A nanobody against a bacterial DJ-1 family protein

The binder covers a patch of helices and loops on a bacterial DJ-1 family protein, where small and aromatic side chains lie among charged ones. It is a nanobody of 125 residues and meets this surface with its CDR1 and CDR3 loops. The structures are computed, and every verdict on binding is a prediction drawn from the modelled interface, not a measurement.

Target sequence: MPTALVILANGFEDIEAMTIIDILRRGDIDVTVAGLESLSITSAHNTTISVTETLADNHDEIFDTVILPGGEPGTTHLENSREVETVIKNHHAQGKLIAAICAAPRVLDKIGIISGKRATSYPAFKEAMTSCNYSEEAVVVDDNLITSRGPATAHQFAFAILENLNSITKVNELKEAMLYNA

Starting binder: EVQLQASGGGFVQPGGSLRLSCAASGYTLKYLGMGWFRQAPGKEREFVSAISAEALDKTYYADSVKGRFTISRDNSKNTVYLQMNSLRAEDTATYYCAPGWTLYQPELEEFYVYWGQGTQVTVSS

In silico complex, binder last:
Amino acid sequence: MPTALVILANGFEDIEAMTIIDILRRGDIDVTVAGLESLSITSAHNTTISVTETLADNHDEIFDTVILPGGEPGTTHLENSREVETVIKNHHAQGKLIAAICAAPRVLDKIGIISGKRATSYPAFKEAMTSCNYSEEAVVVDDNLITSRGPATAHQFAFAILENLNSITKVNELKEAMLYNA
Amino acid sequence: EVQLQASGGGFVQPGGSLRLSCAASGYTLKYLGMGWFRQAPGKEREFVSAISAEALDKTYYADSVKGRFTISRDNSKNTVYLQMNSLRAEDTATYYCAPGWTLYQPELEEFYVYWGQGTQVTVSS
């Protein structure tokens, strides 16, 4: 069973985070949801969720992918975390899939792992994406990097991650079961 | 890098007017909100006004400034303005702007980050 780490900070984007977790778990991915600093994380729209692990509990573990949902102030908290930087760099160095959506792709640009790669973000952060070949497609896949644009592209983003970790057959089965194309 | 530059403060007599500006770089204002807060010496920072992303077309005001202050944007300059009319002594404060990514409860400062340098407004006879 492939493994995924989803890192949640206070101010995470509700639709993006839940869609990623839900779709990947339905797709037989072993998803660890880690709070950046706390087991109680409040979304950008003031919904509080409980998780069982923090990033510190998982900082030495290597996952098949690390995934950053967007949202503000959630992305700013991720951007300012040395521990997030270390985890992303360690996974990048090992050729693991790194995925980020909405505001979060700018974190990868700041870390310095997307130079020359195709990537996207929420339109507001295009100017912050200075090192990549910026695209405005809903989901951009470049080798071990998957990026996407915002809450309304979260399903497409999660399915792209699932295809990478599993198969297009699994994605198509799940789309039918979830009424994605209904 | 996201950066905000607040400007336009100064000294003004009661009943006077000022226009504050908040220029953004590192992000495109059209797609985001922005909020104004103020802090008088010895007081907590308080909400003044906020404006949503262009598509949502919403403005918000603290009760103490409604009818006197008007928030607006110029996306071509990536700048938000706060027009302050009928100024009073109690409007004396340092004014701060910050991007507001979601405006669920625009008065709550924990939803704002990247606090720029403030600009001083002093209303005195």

Numbering is sequential along each chain and follows no antibody scheme. Each round mutates the parent sequence, meaning the best design so far.

The first round is W101L+Q105L+V113G, all in CDR3. Trp101 lies against the target's Glu72 and Phe125, Gln105 grazes its Asn46, and Val113 rests on its Pro73 and Thr76. With these mutations in the binder, predicted affinity rises, and all three carry forward. Leu101 fits against the target's Gly71, Glu72 and Tyr122, Leu105 settles on Asn46, and Gly113 largely withdraws from the surface. Smaller side chains at 101 and 113 may let the loop seat better, though no mutation is tested alone.

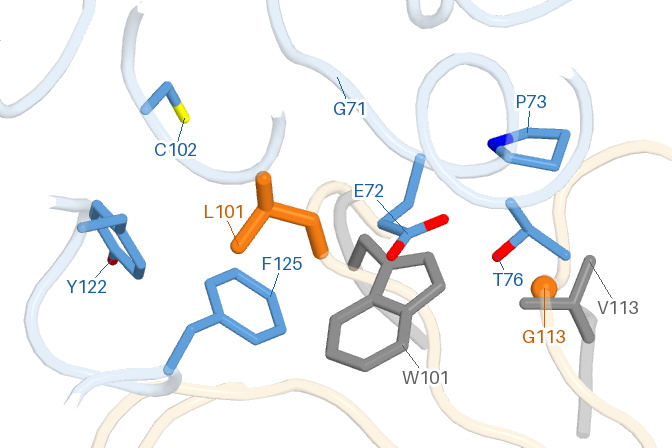
W101L and V113G near the target's Gly71, Glu72, Pro73 and Tyr122, with old side chains gray, new ones orange and target residues blue. Here and below, any dashes link polar atoms that lie close in one sampled model; a bond that most other predictions lack is treated as absent in the text.

Next comes L101W+F111Q. Leu101 has the contacts just described, and Phe111 covers the target's Thr42, Ala44 and Asn46. Assuming the binder acquires both, the complex is expected to be less stable, so the parent stays. Trp101 reaches only the target's Glu72, and Gln111 merely brushes Ala44 and Pro73. Lost nonpolar contact at either position could be responsible.

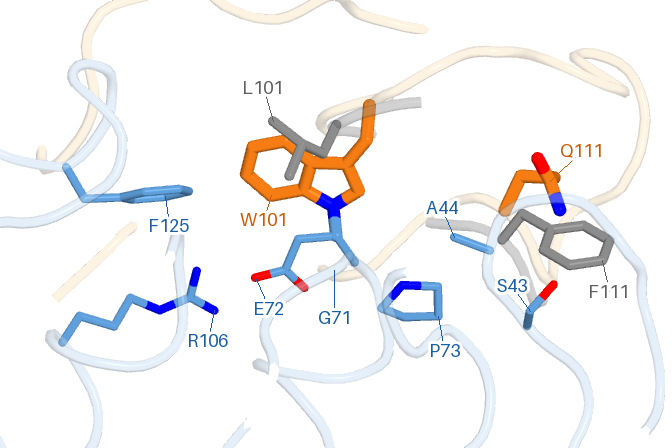
L101W and F111Q beside the target's Ala44, Gly71, Glu72 and Pro73.

Y27V+Y31L moves to CDR1. Tyr27 leans on the target's Phe125, while Tyr31 spans its Tyr122, Pro123 and Ala124 and makes a backbone hydrogen bond to Tyr122. The computed call on binding is neutral, and the parent is kept. Val27 touches the target's Ala124 and Phe125, and Leu31 retains the hydrogen bond and the contact with Pro123 and Ala124. Aliphatic side chains apparently suffice here in this parent.

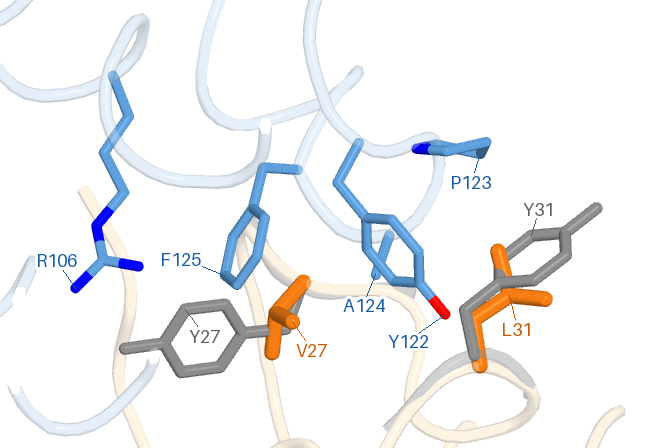
Y27V and Y31L with the target's Tyr122, Pro123, Ala124 and Phe125.

In G26K+Y114R, both outgoing residues are only loosely engaged, Gly26 around the target's Ala124, Phe125, Glu127 and Ala128, and Tyr114 at its Thr76. The pair seems to help predicted binding and joins the parent sequence. Lys26 lies against the target's Ala128 and forms a backbone-to-backbone hydrogen bond with it. Arg114 makes a salt bridge to the target's Glu79, despite its like-charged Lys110 nearby, and the binder's Tyr27 gains a hydrogen bond to the target's Arg106. Any of these could contribute.

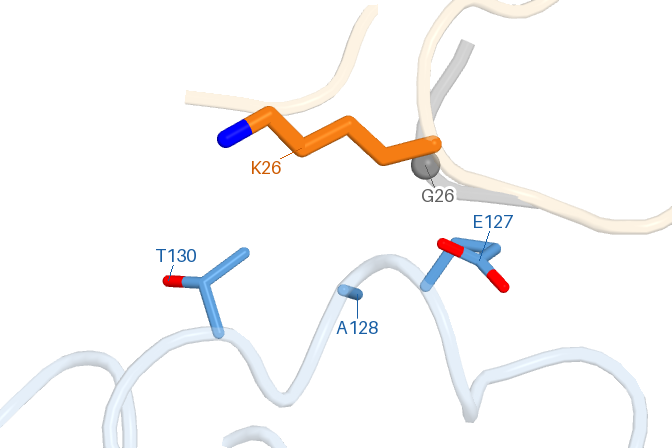
G26K next to the target's Glu127, Ala128 and Thr130.

K26G+M34V removes the lysine from the target's Ala128 and replaces Met34, which has no lasting contact with the target. Predicted affinity holds, and the parent is unchanged. Gly26 is loose again and Val34 stays off the interface. The binder's Tyr27 loses its bond to the target's Arg106 and Leu32 leaves Phe125, while Val2 picks up Ala128. The lysine looks dispensable, unless Val34 is compensating.

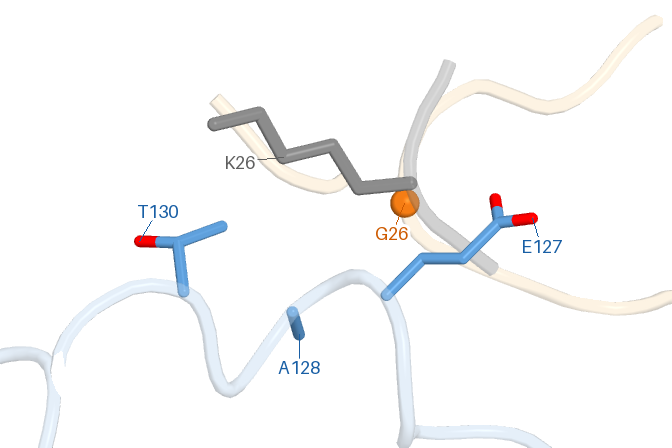
K26G facing the target's Glu127, Ala128 and Thr130.

M34V+A53P changes Met34 in CDR1 and Ala53 in CDR2, neither in steady contact with the target. The modelled complex becomes more stable, and both mutations are carried forward. The new residues also stay off the target. The binder's Tyr27 gains contact with the target's Ala128, but Lys26 loses its backbone bond and Arg114 its salt bridge, so the contacts do not explain the gain. Proline may stiffen CDR2, or valine may alter the support beneath the loops.

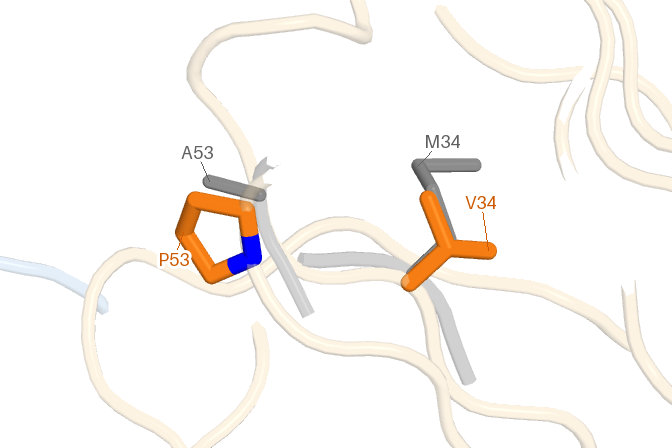
M34V and A53P, with no target residue close enough to be drawn.

The following round is K26F+F111I, where Lys26 touches the target's Ala128 and Phe111 its Ala44 and Asn46. The predicted effect is unfavorable, and the parent stands. Phe26 keeps Ala128 and restores the backbone bond, and the binder's Glu1 gains a salt bridge to the target's Lys110, but Ile111 only skims Glu72 and Pro73. Since glutamine also vacated this spot, the broad ring at 111 is probably what is missed.

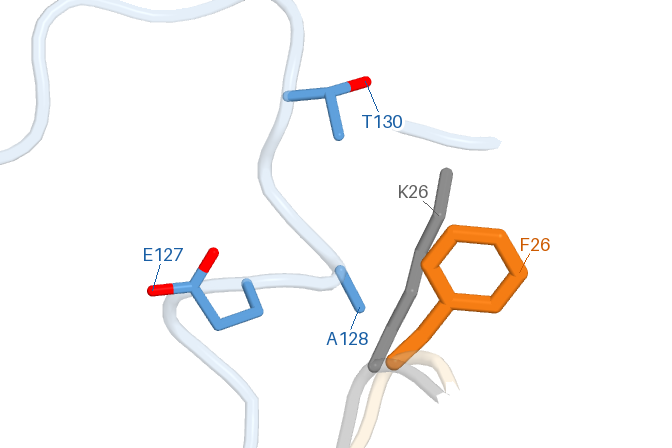
K26F alongside the target's Glu127, Ala128 and Thr130.

Y31D+L32R+R114M replaces Tyr31 along the target's Tyr122 to Ala124, Leu32 on its Ala124 and Phe125, and Arg114, which now hydrogen-bonds to its Asn80. The set seems to hurt predicted binding badly and is dropped. The model cannot place this variant reliably, so there are no new contacts to read. Putting charges against a largely nonpolar patch is a plausible cause, as is losing the arginine.

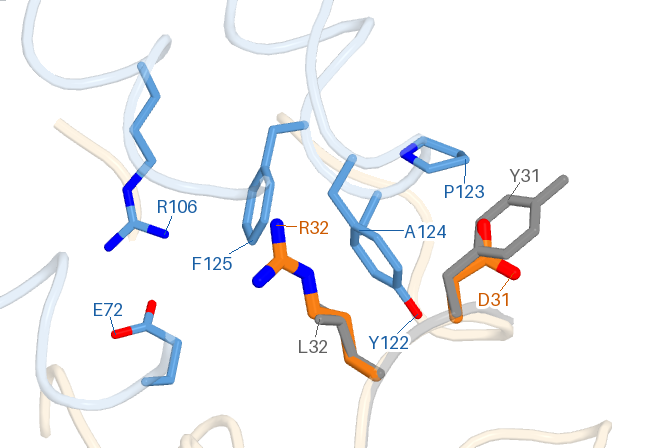
Y31D and L32R, laid onto the parent's pose, near the target's Tyr122, Pro123, Ala124 and Phe125.

In K26G+T102S+G113V, Lys26 starts on the target's Ala128, Thr102 sits against its Ala44 and His45 with a hydrogen bond to the histidine, and Gly113 hovers by its Glu72, Pro73 and Thr76. Predicted affinity falls sharply, and the parent remains. Gly26 makes a backbone bond to the target's Ala128, Ser102 keeps His45 but loses Ala44, and Val113 returns to Pro73 and Thr76. The binder's Arg114 regains the target's Glu79 but nears the like-charged Arg106. K26G was tolerated earlier, so suspicion falls on the CDR3 mutations.

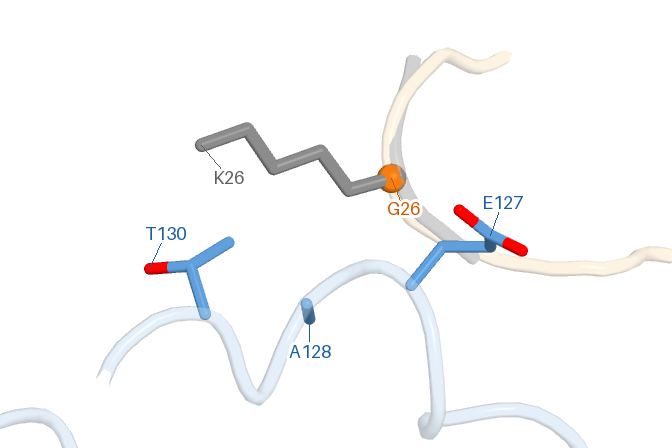
K26G by the target's Glu127, Ala128 and Thr130.

Y31W+T102Y+L105I alters Tyr31 on the target's Tyr122 to Ala124, Thr102 on its Ala44 and His45, and Leu105 on its Asn46. The complex is expected to be much less stable, and none is kept. The binder shifts its pose: Trp31 preserves the tyrosine's contacts, but Tyr102 has no steady partner and Ile105 only grazes the target from Thr42 to Asn46. A large ring probably cannot fit where threonine sat.

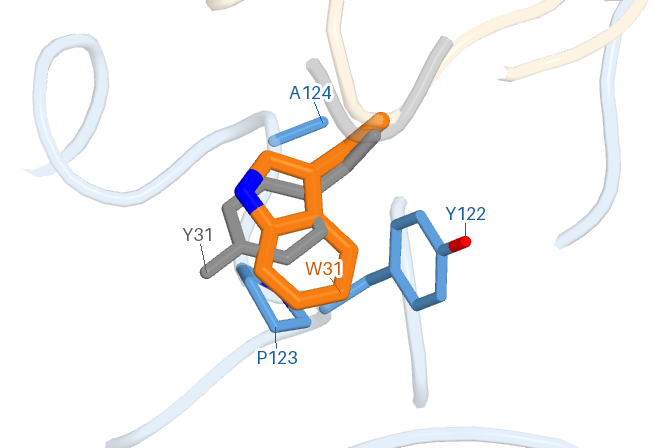
Y31W over the target's Tyr122, Pro123 and Ala124.

Then comes L101F+T102S+G113V. Leu101 now contacts the target's Gly71, Glu72, Tyr122 and Phe125, with Thr102 and Gly113 as before. The computed call is strongly unfavorable, leaving the parent in place. Phe101 keeps only the target's Glu72 and Phe125, Ser102 trades His45 for a bond to the Ala44 backbone, and Val113 again meets Pro73 and Thr76. The recurrence of T102S with G113V implicates that pair without separating them. Threonine's methyl may steady the His45 contact, and glycine may give the loop room.

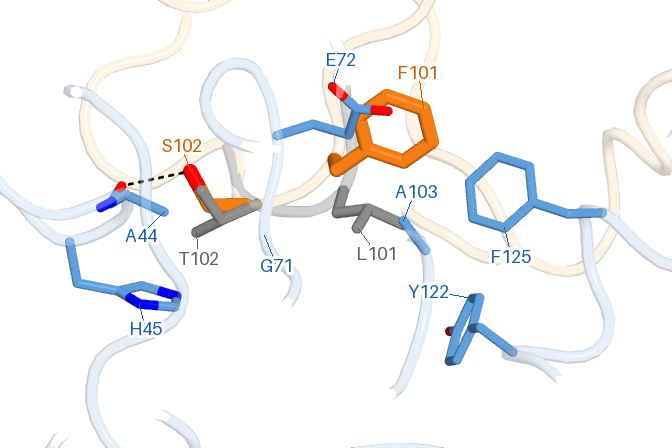
L101F and T102S among the target's Ala44, His45, Glu72, Tyr122 and Phe125.

Y27D+R114E puts acids in place of Tyr27, which hydrogen-bonds to the target's Arg106 and lies against Arg106, Phe125 and Ala128, and of Arg114, which bonds to its Asn80 near Lys110. The pair seems very damaging to predicted binding and is discarded. No dependable pose emerges, although the target's nearby basic residues might seem to invite acids. Aspartate probably cannot replace the ring's nonpolar contact, and Glu114 could be repelled by the target's Glu79.

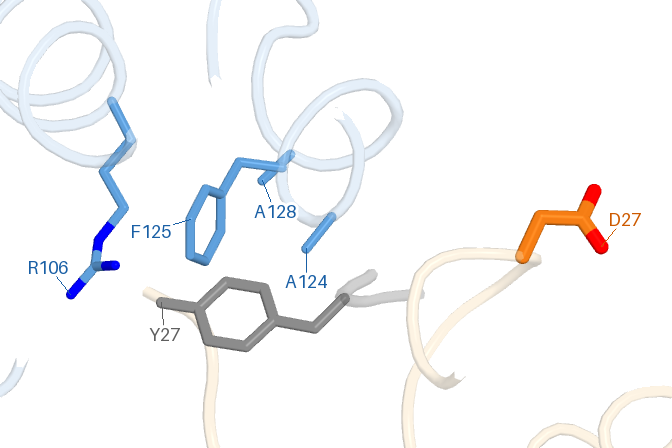
Y27D, laid onto the parent's pose, near the target's Arg106, Phe125 and Ala128.

Y31N+L101R changes two residues that share the target's Tyr122, with Tyr31 extending to Pro123 and Ala124 and Leu101 to Gly71, Glu72 and Phe125. Predicted affinity drops steeply, so the parent continues. The binder's position is too uncertain to assign contacts. Even with the target's Glu72 close by, a long charged arginine likely suits the leucine's site poorly, and asparagine offers little nonpolar surface.

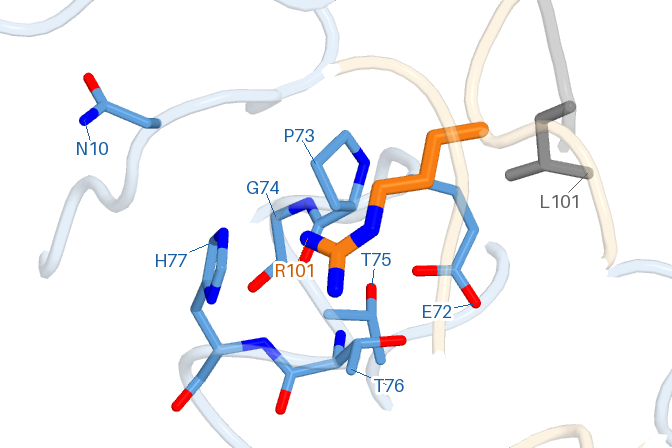
L101R, laid onto the parent's pose, near the target's Glu72, Pro73, Thr76 and His77.

In Y31F+G100M+Y104D, Tyr31 lies along the target's Tyr122 to Ala124, Gly100 just reaches its Glu72, and Tyr104 covers its His45 and Asn46. The modelled complex is far less stable, and the variant is set aside. Again there is no trustworthy pose. Phenylalanine is a mild change at a position that accepted leucine, so crowding by Met100 or loss of the ring at 104 is the likelier cause.

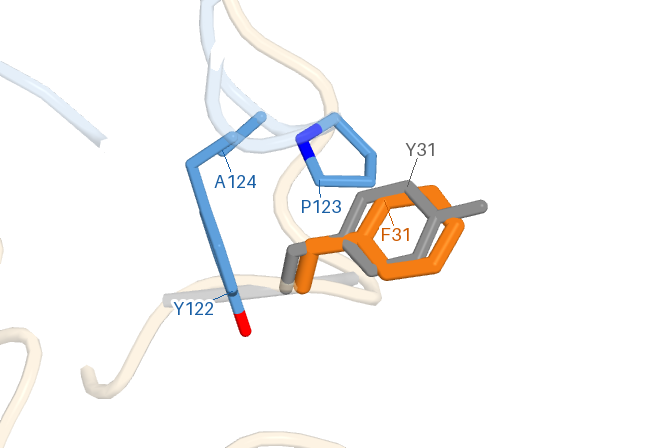
Y31F against the target's Tyr122, Pro123 and Ala124.

Y27L+Y104Q replaces the tyrosine on the target's Arg106, Phe125 and Ala128 and the one on its His45 and Asn46. The prediction is unfavorable, and the parent is retained. Leu27 holds only the target's Phe125, Gln104 only His45, and the binder's Leu101 loses Tyr122. Valine was tolerated at 27 before the tyrosine engaged Arg106 and Ala128, so either that position now matters more or the cost lies mainly at 104.

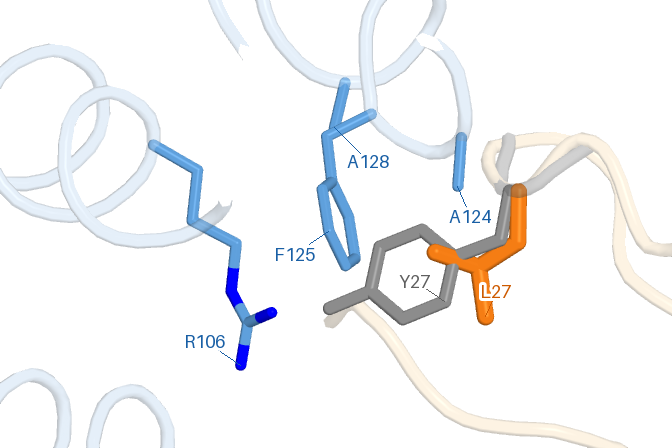
Y27L beside the target's Arg106, Phe125 and Ala128.

Y27R+L32F changes both Tyr27 and Leu32, which share the target's Phe125, the leucine also touching its Ala124. The mutations seem to hurt predicted binding severely and are not adopted. The model finds no convincing placement. Arg27 would bring positive charge toward the target's Arg106, and Phe32 may be too bulky for the leucine's space.

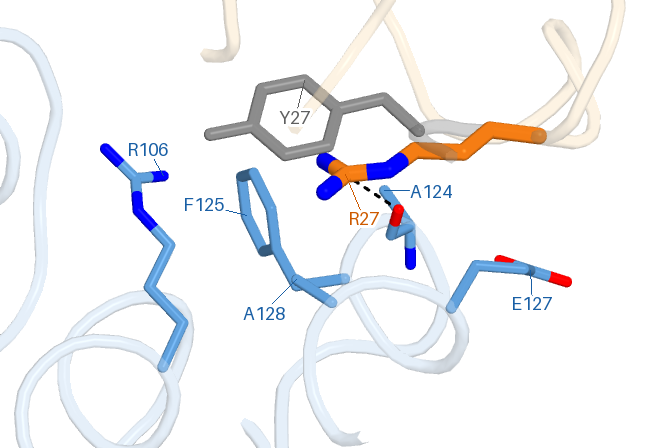
Y27R, laid onto the parent's pose, near the target's Arg106, Phe125 and Glu127.

K26G+R114Y restores the starting residues in place of Lys26, on the target's Ala128, and Arg114, bonded to its Asn80. Predicted affinity falls a long way, and the parent stays. Gly26 and Tyr114 make only glancing contact, and the binder's Tyr27 loses the target's Ala128 and its bond to Arg106. Given the earlier neutral round containing K26G, the arginine is probably the greater loss, perhaps because it reaches polar partners that tyrosine misses in this loop.

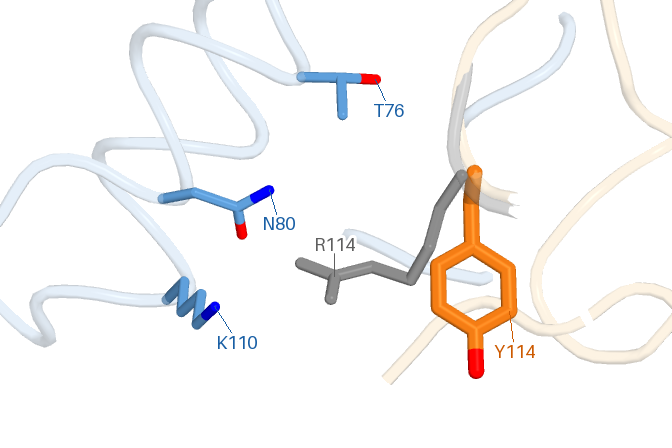
R114Y near the target's Thr76, Asn80 and Lys110.

The best design is therefore the parent established by M34V+A53P, carrying G26K+M34V+A53P+W101L+Q105L+V113G+Y114R relative to the start. It is predicted to bind far better than the starting nanobody, and its interface is modelled with confidence.

Final binder: EVQLQASGGGFVQPGGSLRLSCAASKYTLKYLGVGWFRQAPGKEREFVSAISPEALDKTYYADSVKGRFTISRDNSKNTVYLQMNSLRAEDTATYYCAPGLTLYLPELEEFYGRWGQGTQVTVSS

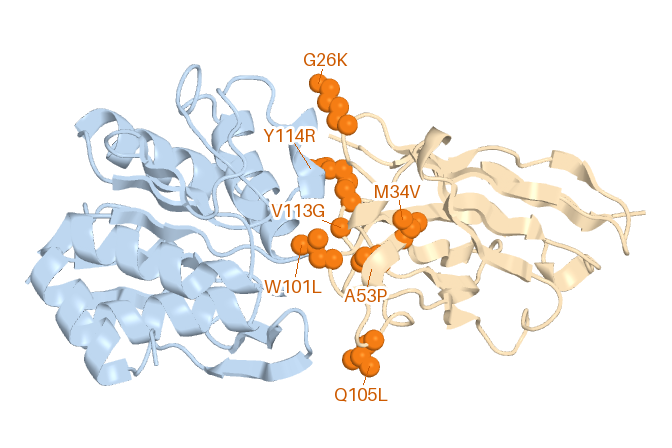
The whole final complex, with the target pale blue, the binder pale orange and side chains that differ from the start as orange spheres.

On this target, the predictions favor mostly uncharged, close-fitting side chains on two neighboring surfaces. In the binder's CDR1, Tyr27, Tyr31 and Leu32 cover the target's stretch from Tyr122 to Ala128, with backbone hydrogen bonds from Thr28 and Tyr31 and a bond from Tyr27 to the target's Arg106. Position 31 needs nonpolar surface but perhaps not a ring, and 26 appears more forgiving.

In CDR3, the models prefer leucine at 101 to an aromatic, and favor Thr102, Tyr104, Leu105 and Phe111 around the target's Ala44, His45 and Asn46. They also favor glycine at 113 and arginine at 114, near the target's Glu79 and Asn80, along with Val34 and Pro53 away from the interface.

The changes to avoid, by these predictions, are charges at binder positions 27, 31, 32, 101 and 104, added bulk from 100 to 102, and loss of the rings at 104 and 111. An opposite charge nearby on the target is not enough reason to give up a well-fitted side chain. Because the mutations always came in groups, each single-position preference remains an inference.